# Reshaping a nanobody against a bacterial ACT domain-containing protein

Target, a bacterial ACT domain-containing protein: MKLKQIVISIENSPTRLYNVIKAMGDAGINLRALNLVDTGAFGQLRLLVSDTAKARRILMEMSIPAFVNEVVATEIPDEPGSLANVMLPLLKAGIRIEFMYAYIGSSAGSAVMIFCFSDNDRAIEVLKENGIRILDATIFDIRE

Starting nanobody: EVQLVESGGGLVQAGGSLRLSCVASGITSSLKNMAWYRQPPGNERDWVATIDDEGTGYADSVKGRFTVSRDNAKNTLYLQMNSLEPEDTATYYCWDFDRQIWGQGTLVTVSS

Here is the predicted structure of the unmutated complex.
Amino acid sequence: MKLKQIVISIENSPTRLYNVIKAMGDAGINLRALNLVDTGAFGQLRLLVSDTAKARRILMEMSIPAFVNEVVATEIPDEPGSLANVMLPLLKAGIRIEFMYAYIGSSAGSAVMIFCFSDNDRAIEVLKENGIRILDATIFDIRE
Amino acid sequence: EVQLVESGGGLVQAGGSLRLSCVASGITSSLKNMAWYRQPPGNERDWVATIDDEGTGYADSVKGRFTVSRDNAKNTLYLQMNSLEPEDTATYYCWDFDRQIWGQGTLVTVSS
Repeated sequence: MKLKQIVISIENSPTRLYNVIKAMGDAGINLRALNLVDTGAFGQLRLLVSDTAKARRILMEMSIPAFVNEVVATEIPDEPGSLANVMLPLLKAGIRIEFMYAYIGSSAGSAVMIFCFSDNDRAIEVLKENGIRILDATIFDIRE
Repeated sequence: EVQLVESGGGLVQAGGSLRLSCVASGITSSLKNMAWYRQPPGNERDWVATIDDEGTGYADSVKGRFTVSRDNAKNTLYLQMNSLEPEDTATYYCWDFDRQIWGQGTLVTVSS
């Protein structure tokens, strides 16, 4: 029930970012979701891609160390207050959100959010107990 | 305060072996996304190896000779270096990707 996300450290350089994105496309790898964090001191690019192992190999061939982290995908009704309804049981359980971002290509009436929690396994349990749907790699057509 | 301290560097003859250690102190969670880098004299810092929960990766110049591992019970990252060559001479650094911290480095000198 967890997805594999690639994360890399990028210098605050438009050229580095472009070269990574171009290399993924040239290799036939689709970007399913992404998030760029730039704190001024460092930058991180987080990627959910159609072929995780292949993407990791390409990045390492470019001498860019690529790490794989686990994330949780949730389906959230596209209605006012829906995200807060998902967050409340997590807050009550003392589970923090380390980061989150939206999935590209949501279906009608629903949004898909990608989360990394302070405790992903416990978060999954809390979400399921509260009727929140968790999506896996087969739904996203991701080869892991 | 979290700190990384490398050790195990020194002078070694070509063809020899060394094992580097990187001990993390001041952490409350296990090591996850870790890497080794090296800086040859007068050159830029180069990636050597990575380790995470999904496996390891190596630069082409060290594949088959170097092995990265970690022991989360001891909060320690290791680099086993075999069949050392003079071009492996460098200061070796460990890097914690998630915490964005570097160790102080340990010097490895490989003589002919």

The site centers on the target's strand residues Phe67, Val68 and Asn69, with Pro65 in the preceding loop, Arg56 and Met60 on a helix, and Lys4, Val7, Ser9, Phe42 and Gln44 on other strands.

All structures and outcomes here are computed predictions, plausible but untested by experiment. Residues are numbered sequentially along each chain, without an antibody numbering scheme. Every replacement is made in the nanobody, starting from the baseline, the best design so far.

## Mutant 1

With tryptophan in place of Asn33 and leucine in place of Phe97, predicted affinity falls sharply. In the baseline, Asn33 in CDR1 rests on the target's Phe67 and hydrogen-bonds to its Asn69, while Phe97 in CDR3 covers target Val7, Ile8, Ser9, Gln44 and Phe67. The mutant cannot be placed reliably, so crowding by the tryptophan is only a guess.

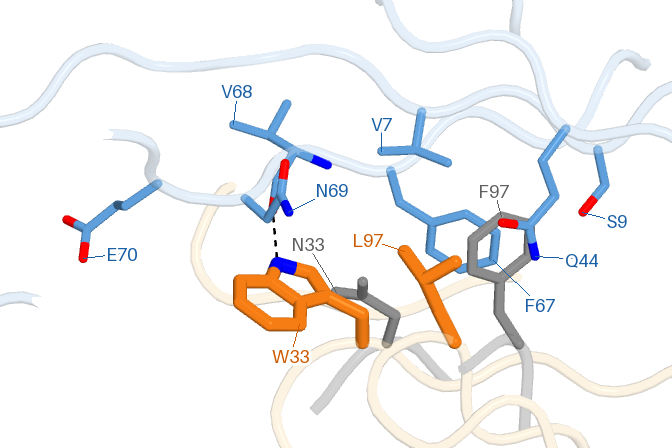
Trp33 and Leu97 near target Val7, Phe67 and Asn69, with old side chains gray, new ones orange and target residues blue. Dashes in these pictures mark polar contacts in a single prediction; the text follows the consensus of the predictions, so the two can differ.

## Mutant 2

Leucine in place of Ile51 and phenylalanine in place of Glu54, both in CDR2, are predicted to improve binding. Position 51 only grazes target Phe67 either way. Phe54 gives up a salt bridge to target Lys4 but still packs against Lys4 and Val68, and extends to Asn69 and Glu70. The broader ring may repay the lost charge pair. Both replacements enter the baseline.

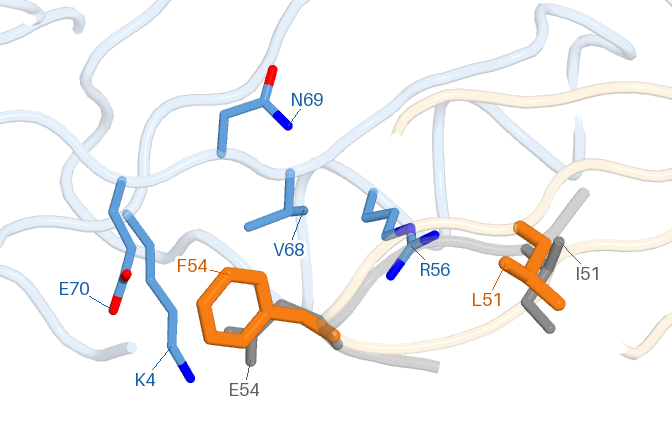
Leu51 and Phe54 with target Lys4, Val68, Asn69 and Glu70.

## Mutant 3

Arginine in place of Asp52, methionine in place of Phe54 and aspartate in place of Thr56 score far below the baseline. No dependable pose emerges. Asp52 in CDR2 had formed a salt bridge with target Arg56 and a hydrogen bond to the target's Val68 backbone. Arginine would turn that attraction into repulsion, though the other replacements may also hurt.

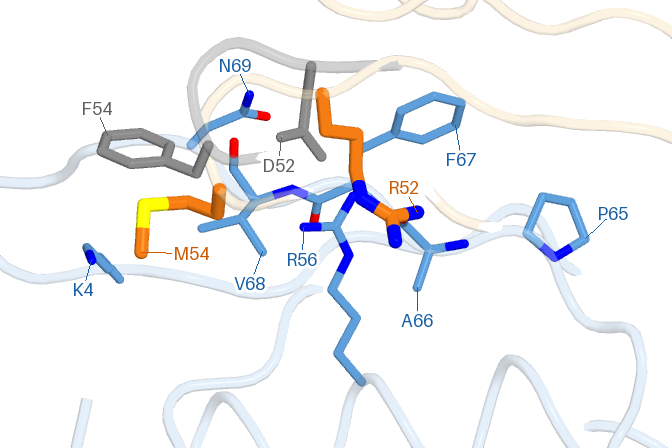
Arg52 and Met54, laid onto the baseline pose, with target Lys4, Arg56 and Val68.

## Mutant 4

Glycine in place of Ala35, with proline in place of both Thr50 and Trp95, is predicted to impair binding severely. Thr50 had packed against target Pro65 and Phe67; the other two made only glancing contact. The pose is uncertain. Proline lacks a backbone NH and glycine adds flexibility, so the nanobody's own strands may suffer.

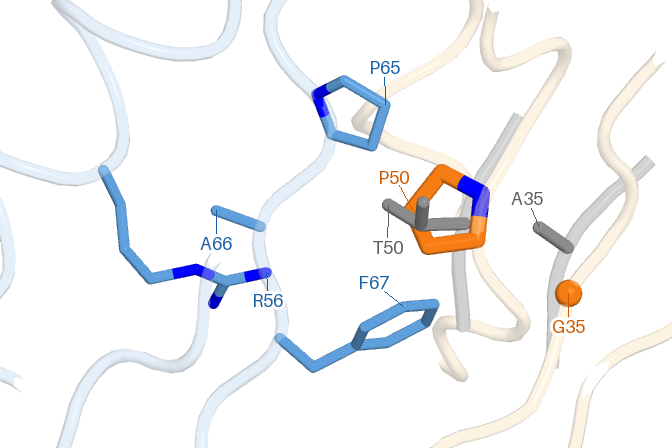
Pro50 and Gly35 with target Pro65 and Phe67.

## Mutant 5

Predicted affinity falls with alanine in place of Gly57 and asparagine in place of Phe97. Position 57 merely brushes the target's helix. Asn97 keeps contact with target Phe67 and hydrogen-bonds through its backbone to Gln44, but gives up the ring's packing on Val7, Ile8 and Ser9. The nanobody's Thr50 also leaves target Pro65. New contacts elsewhere apparently fail to compensate.

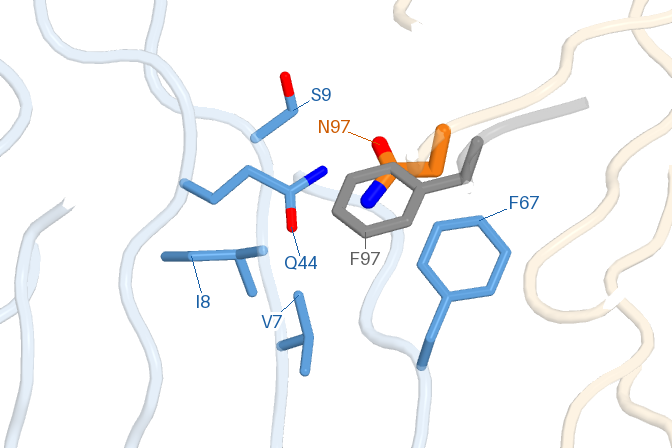
Asn97 in place of phenylalanine, with target Val7, Ser9, Gln44 and Phe67.

## Mutant 6

A mutant with asparagine in place of Asp52 and leucine in place of Gly57 scores far below the baseline, without a trustworthy pose. Asparagine keeps aspartate's shape but lacks the charge that pairs with target Arg56. Leucine adds bulk near target Met60. Either could be responsible.

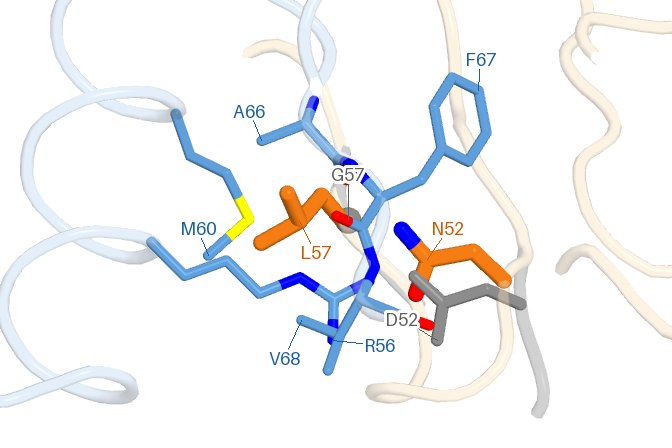
Asn52 and Leu57, laid onto the baseline pose, with target Arg56 and Met60.

## Mutant 7

Tyrosine in place of Phe97 is predicted to impair binding. It gains a hydrogen bond to target Gln44 and stays against Val7 and Phe67, but loses packing on Ile8 and Ser9. The added hydroxyl may make the ring sit less well.

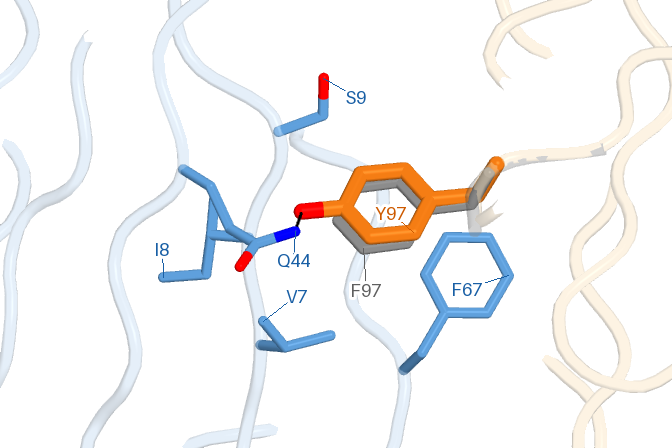
Tyr97 with target Val7, Ile8, Ser9, Gln44 and Phe67.

## Mutant 8

With tryptophan in place of Met34, methionine in place of Asp52 and glutamate in place of Gly55, predicted affinity falls steeply. No reliable complex results. Met34 and Gly55 had scarcely met the target, but methionine cannot reproduce Asp52's salt bridge. Tryptophan could also strain the nanobody's core.

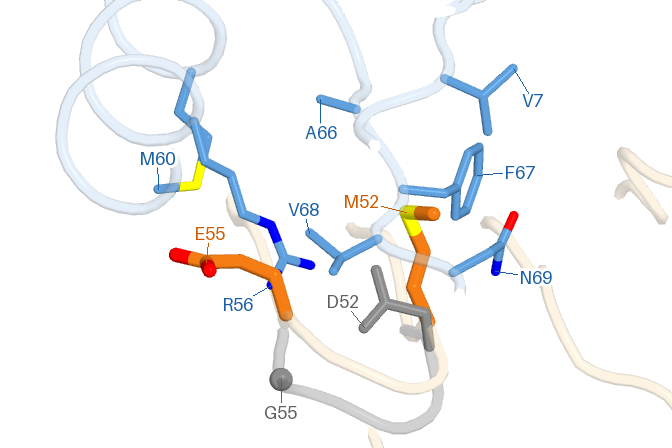
Met52 and Glu55, laid onto the baseline pose, with target Arg56, Phe67 and Val68.

## Mutant 9

Predicted affinity rises with arginine in place of Lys32, phenylalanine in place of Thr50 and asparagine in place of Phe97. Unlike the lysine, Arg32 skims target Asn69, Glu98 and Cys116. Phe50 keeps threonine's contacts with target Pro65 and Phe67 and adds Met60, a hydrophobic patch that should suit a ring.

Asn97 again trades packing for a backbone hydrogen bond to target Gln44, but now also bonds to Ser9. Its contrast with mutant 5 suggests that context matters, and no single replacement can take the credit. All three are carried forward.

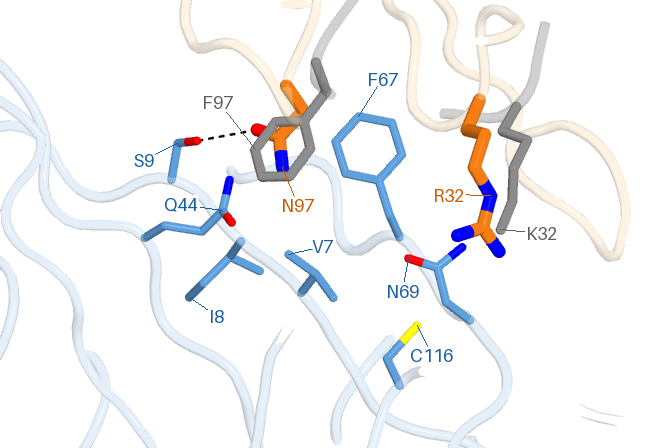
Asn97 and Arg32 with target Ser9, Gln44, Phe67, Asn69 and Cys116.

## Mutant 10

Serine in place of Asn33 scores below the new baseline. It still touches target Phe67 but loses the hydrogen bond to Asn69, probably because it is too short. Packing by the nanobody's Tyr37, Trp47 and Asp52 also thins.

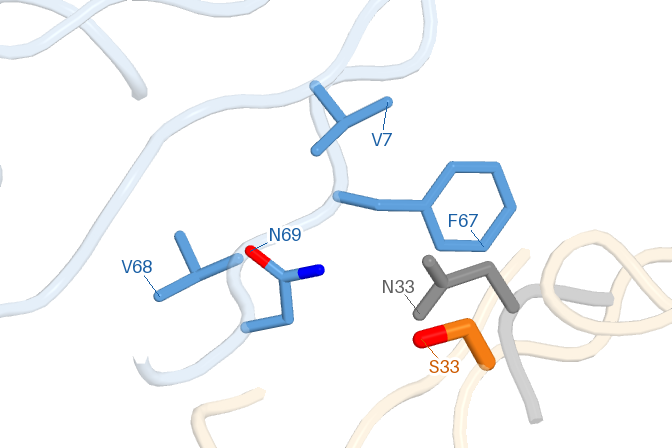
Ser33 with target Phe67 and Asn69.

## Mutant 11

Proline in place of Asn97 is predicted to impair binding greatly. Contact with target Phe67 and the backbone bond to Gln44 survive, but the hydrogen bond to Ser9 goes. The nanobody's Asp53 also nears the like-charged target Glu70. Proline's rigidity may add to the cost by constraining CDR3.

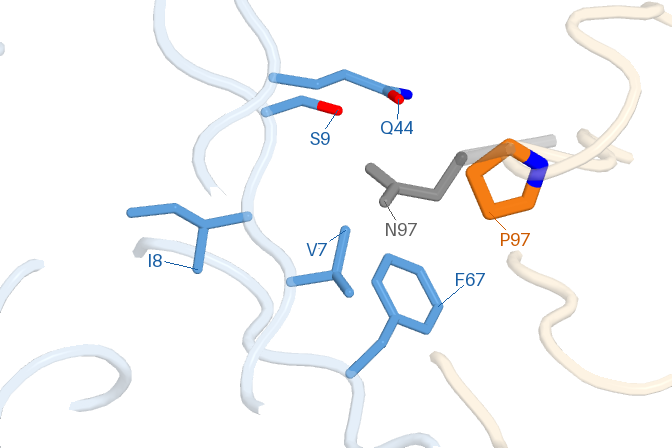
Pro97 with target Ser9, Gln44 and Phe67.

## Mutant 12

With leucine in place of Phe50 and threonine in place of Asp52, predicted affinity falls. Leu50 holds target Met60 and Pro65 but exchanges Phe67 for Ala66. Thr52 keeps its packing on target Phe67 while losing the Arg56 salt bridge and the bond to Val68's backbone. Both losses plausibly contribute.

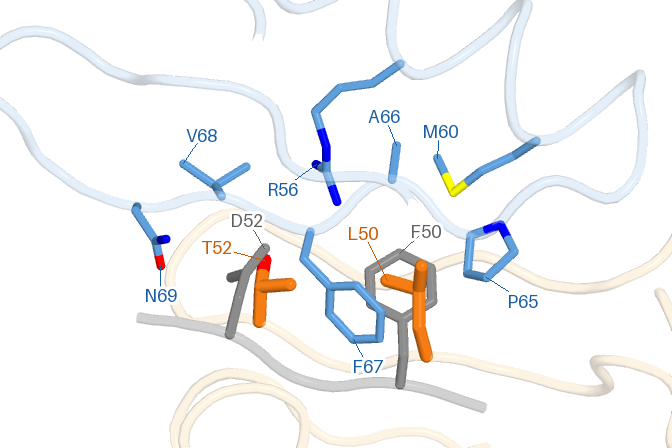
Leu50 and Thr52 with target Arg56, Met60, Pro65, Ala66 and Phe67.

## Mutant 13

Arginine in place of Asp53 and leucine in place of Asn97 score far below the baseline. Arg53 exchanges a hydrogen bond to target Asn69 for a salt bridge to Glu70, but approaches the positive Lys2. Leu97 packs against target Val7 and Phe67 while losing the bonds to Ser9 and Gln44. The new contacts seem a poor trade for those hydrogen bonds.

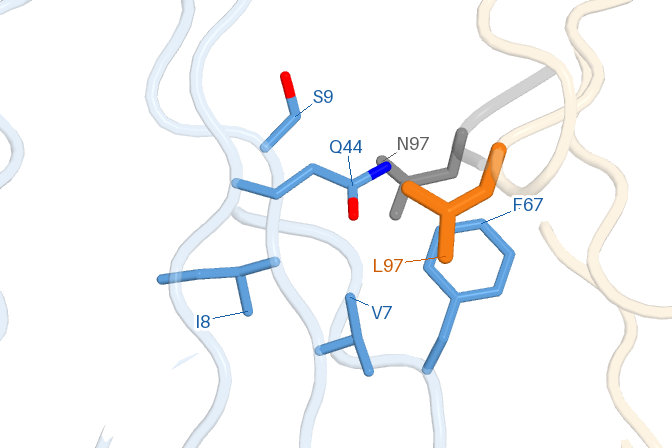
Leu97 with target Val7, Ser9, Gln44 and Phe67.

## Mutant 14

Predicted affinity falls sharply with tyrosine in place of Asp52 and leucine in place of Gln100, and the pose is unresolved. Tyrosine puts a bulky neutral ring where a small acid met target Arg56. Leucine's side chain cannot supply the hydrogen bonds that Gln100 in CDR3 makes to target Ser9 and Thr39.

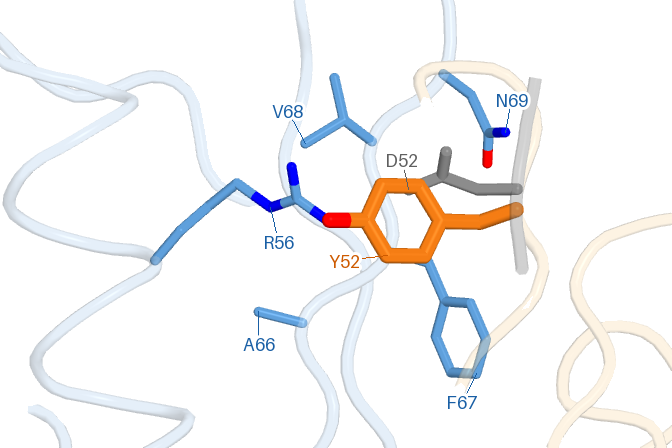
Tyr52, laid onto the baseline pose, with target Arg56, Phe67 and Val68.

## Mutant 15

Aspartate in place of Gln100 is predicted to impair binding. Glutamine had hydrogen-bonded to target Ser9 and Thr39 and packed against Thr39 and Phe42. Aspartate only grazes the latter pair, suggesting that polarity is insufficient without glutamine's reach or its donor group.

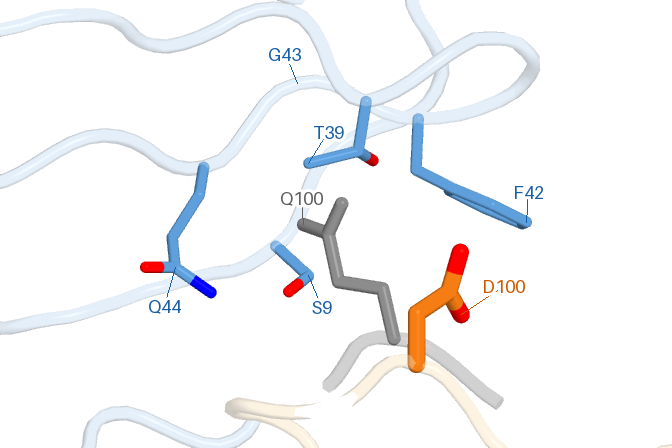
Asp100 with target Ser9, Thr39 and Phe42.

## Mutant 16

Alanine in place of Gly57 scores above the baseline. Glycine made no lasting contact, whereas alanine lightly touches target Arg56 and Met60, and the nanobody's Arg32 now packs against target Asn69. These small changes do not fully explain the gain; the methyl group may steady CDR2. This replacement, unsuccessful as part of mutant 5, now joins the baseline.

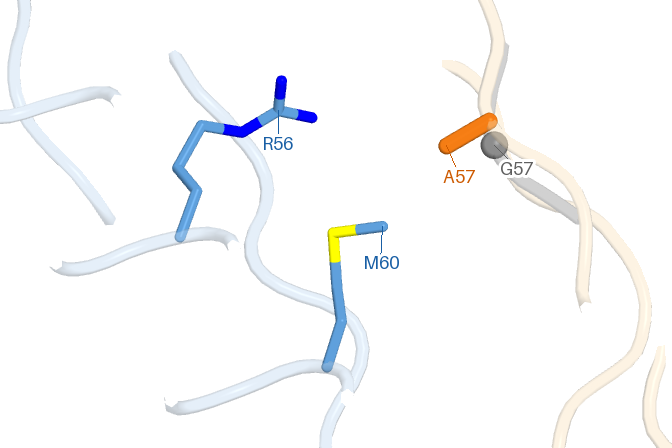
Ala57 with target Arg56 and Met60.

## Mutant 17

Phenylalanine in place of Asn33, leucine in place of Met34 and asparagine in place of Asp52 are predicted to impair binding severely. No convincing pose is found. Met34 had little contact, but the other replacements remove both the amide that bonded to target Asn69 and the charge that paired with Arg56.

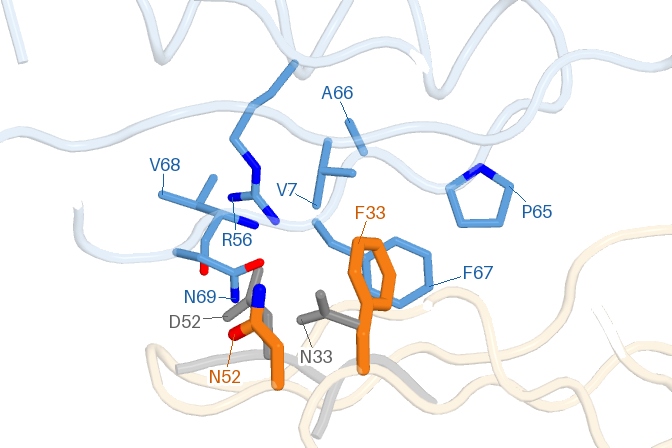
Phe33 and Asn52, laid onto the baseline pose, with target Arg56, Phe67 and Asn69.

## Mutant 18

With isoleucine in place of Asn33 and leucine in place of Asn97, predicted affinity falls far below the baseline's. The placement is again uncertain. Neither hydrocarbon side chain can supply the asparagines' hydrogen bonds to target Asn69 and Ser9, a likely reason for the drop.

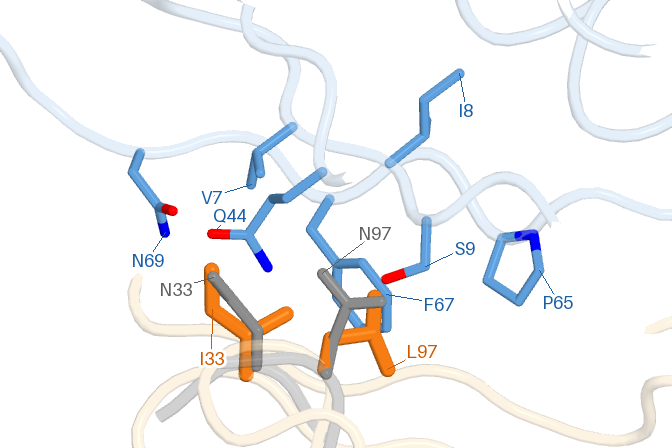
Ile33 and Leu97, laid onto the baseline pose, with target Ser9, Phe67 and Asn69.

## The resulting design

Mutant 16 is the best overall and scores far above the starting nanobody, with a confidently predicted interface. It carries Arg32, Phe50, Leu51, Phe54, Ala57 and Asn97.

Final nanobody: EVQLVESGGGLVQAGGSLRLSCVASGITSSLRNMAWYRQPPGNERDWVAFLDDFGTAYADSVKGRFTVSRDNAKNTLYLQMNSLEPEDTATYYCWDNDRQIWGQGTLVTVSS

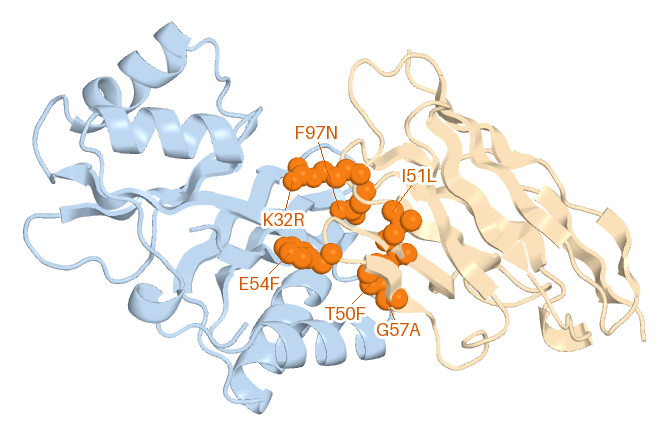
The final complex, with the target pale blue, the nanobody pale orange and side chains that differ from the start as orange spheres.

## What this target wants

The predictions favor aromatic packing bordered by well-placed polar groups. The nanobody's Phe50 covers target Met60, Pro65, Ala66 and Phe67, supported by framework residues Tyr37 and Trp47. Its Phe54 lies across target Lys4 and Val68 through Glu70. Both rings arrived with other replacements, so their individual value is inferred.

Among the nanobody's polar residues, the predictions favor aspartate at 52, facing target Arg56; every mutant lacking it scores lower, although each has other replacements too. Single replacements support amides at 33, for target Asn69, and at 100, for target Ser9 and Thr39. Asparagine at 97 suits the final context, bonding to target Ser9 and Gln44. The nanobody's Asp53 bonds to target Asn69, its Arg32 pairs with target Glu98, and alanine is favored over glycine at 57.

The predictions argue against removing the negative charge at 52, shortening the amides at 33 or 100, putting proline at 97, and exchanging the final design's hydrogen-bonding side chains for hydrophobic ones.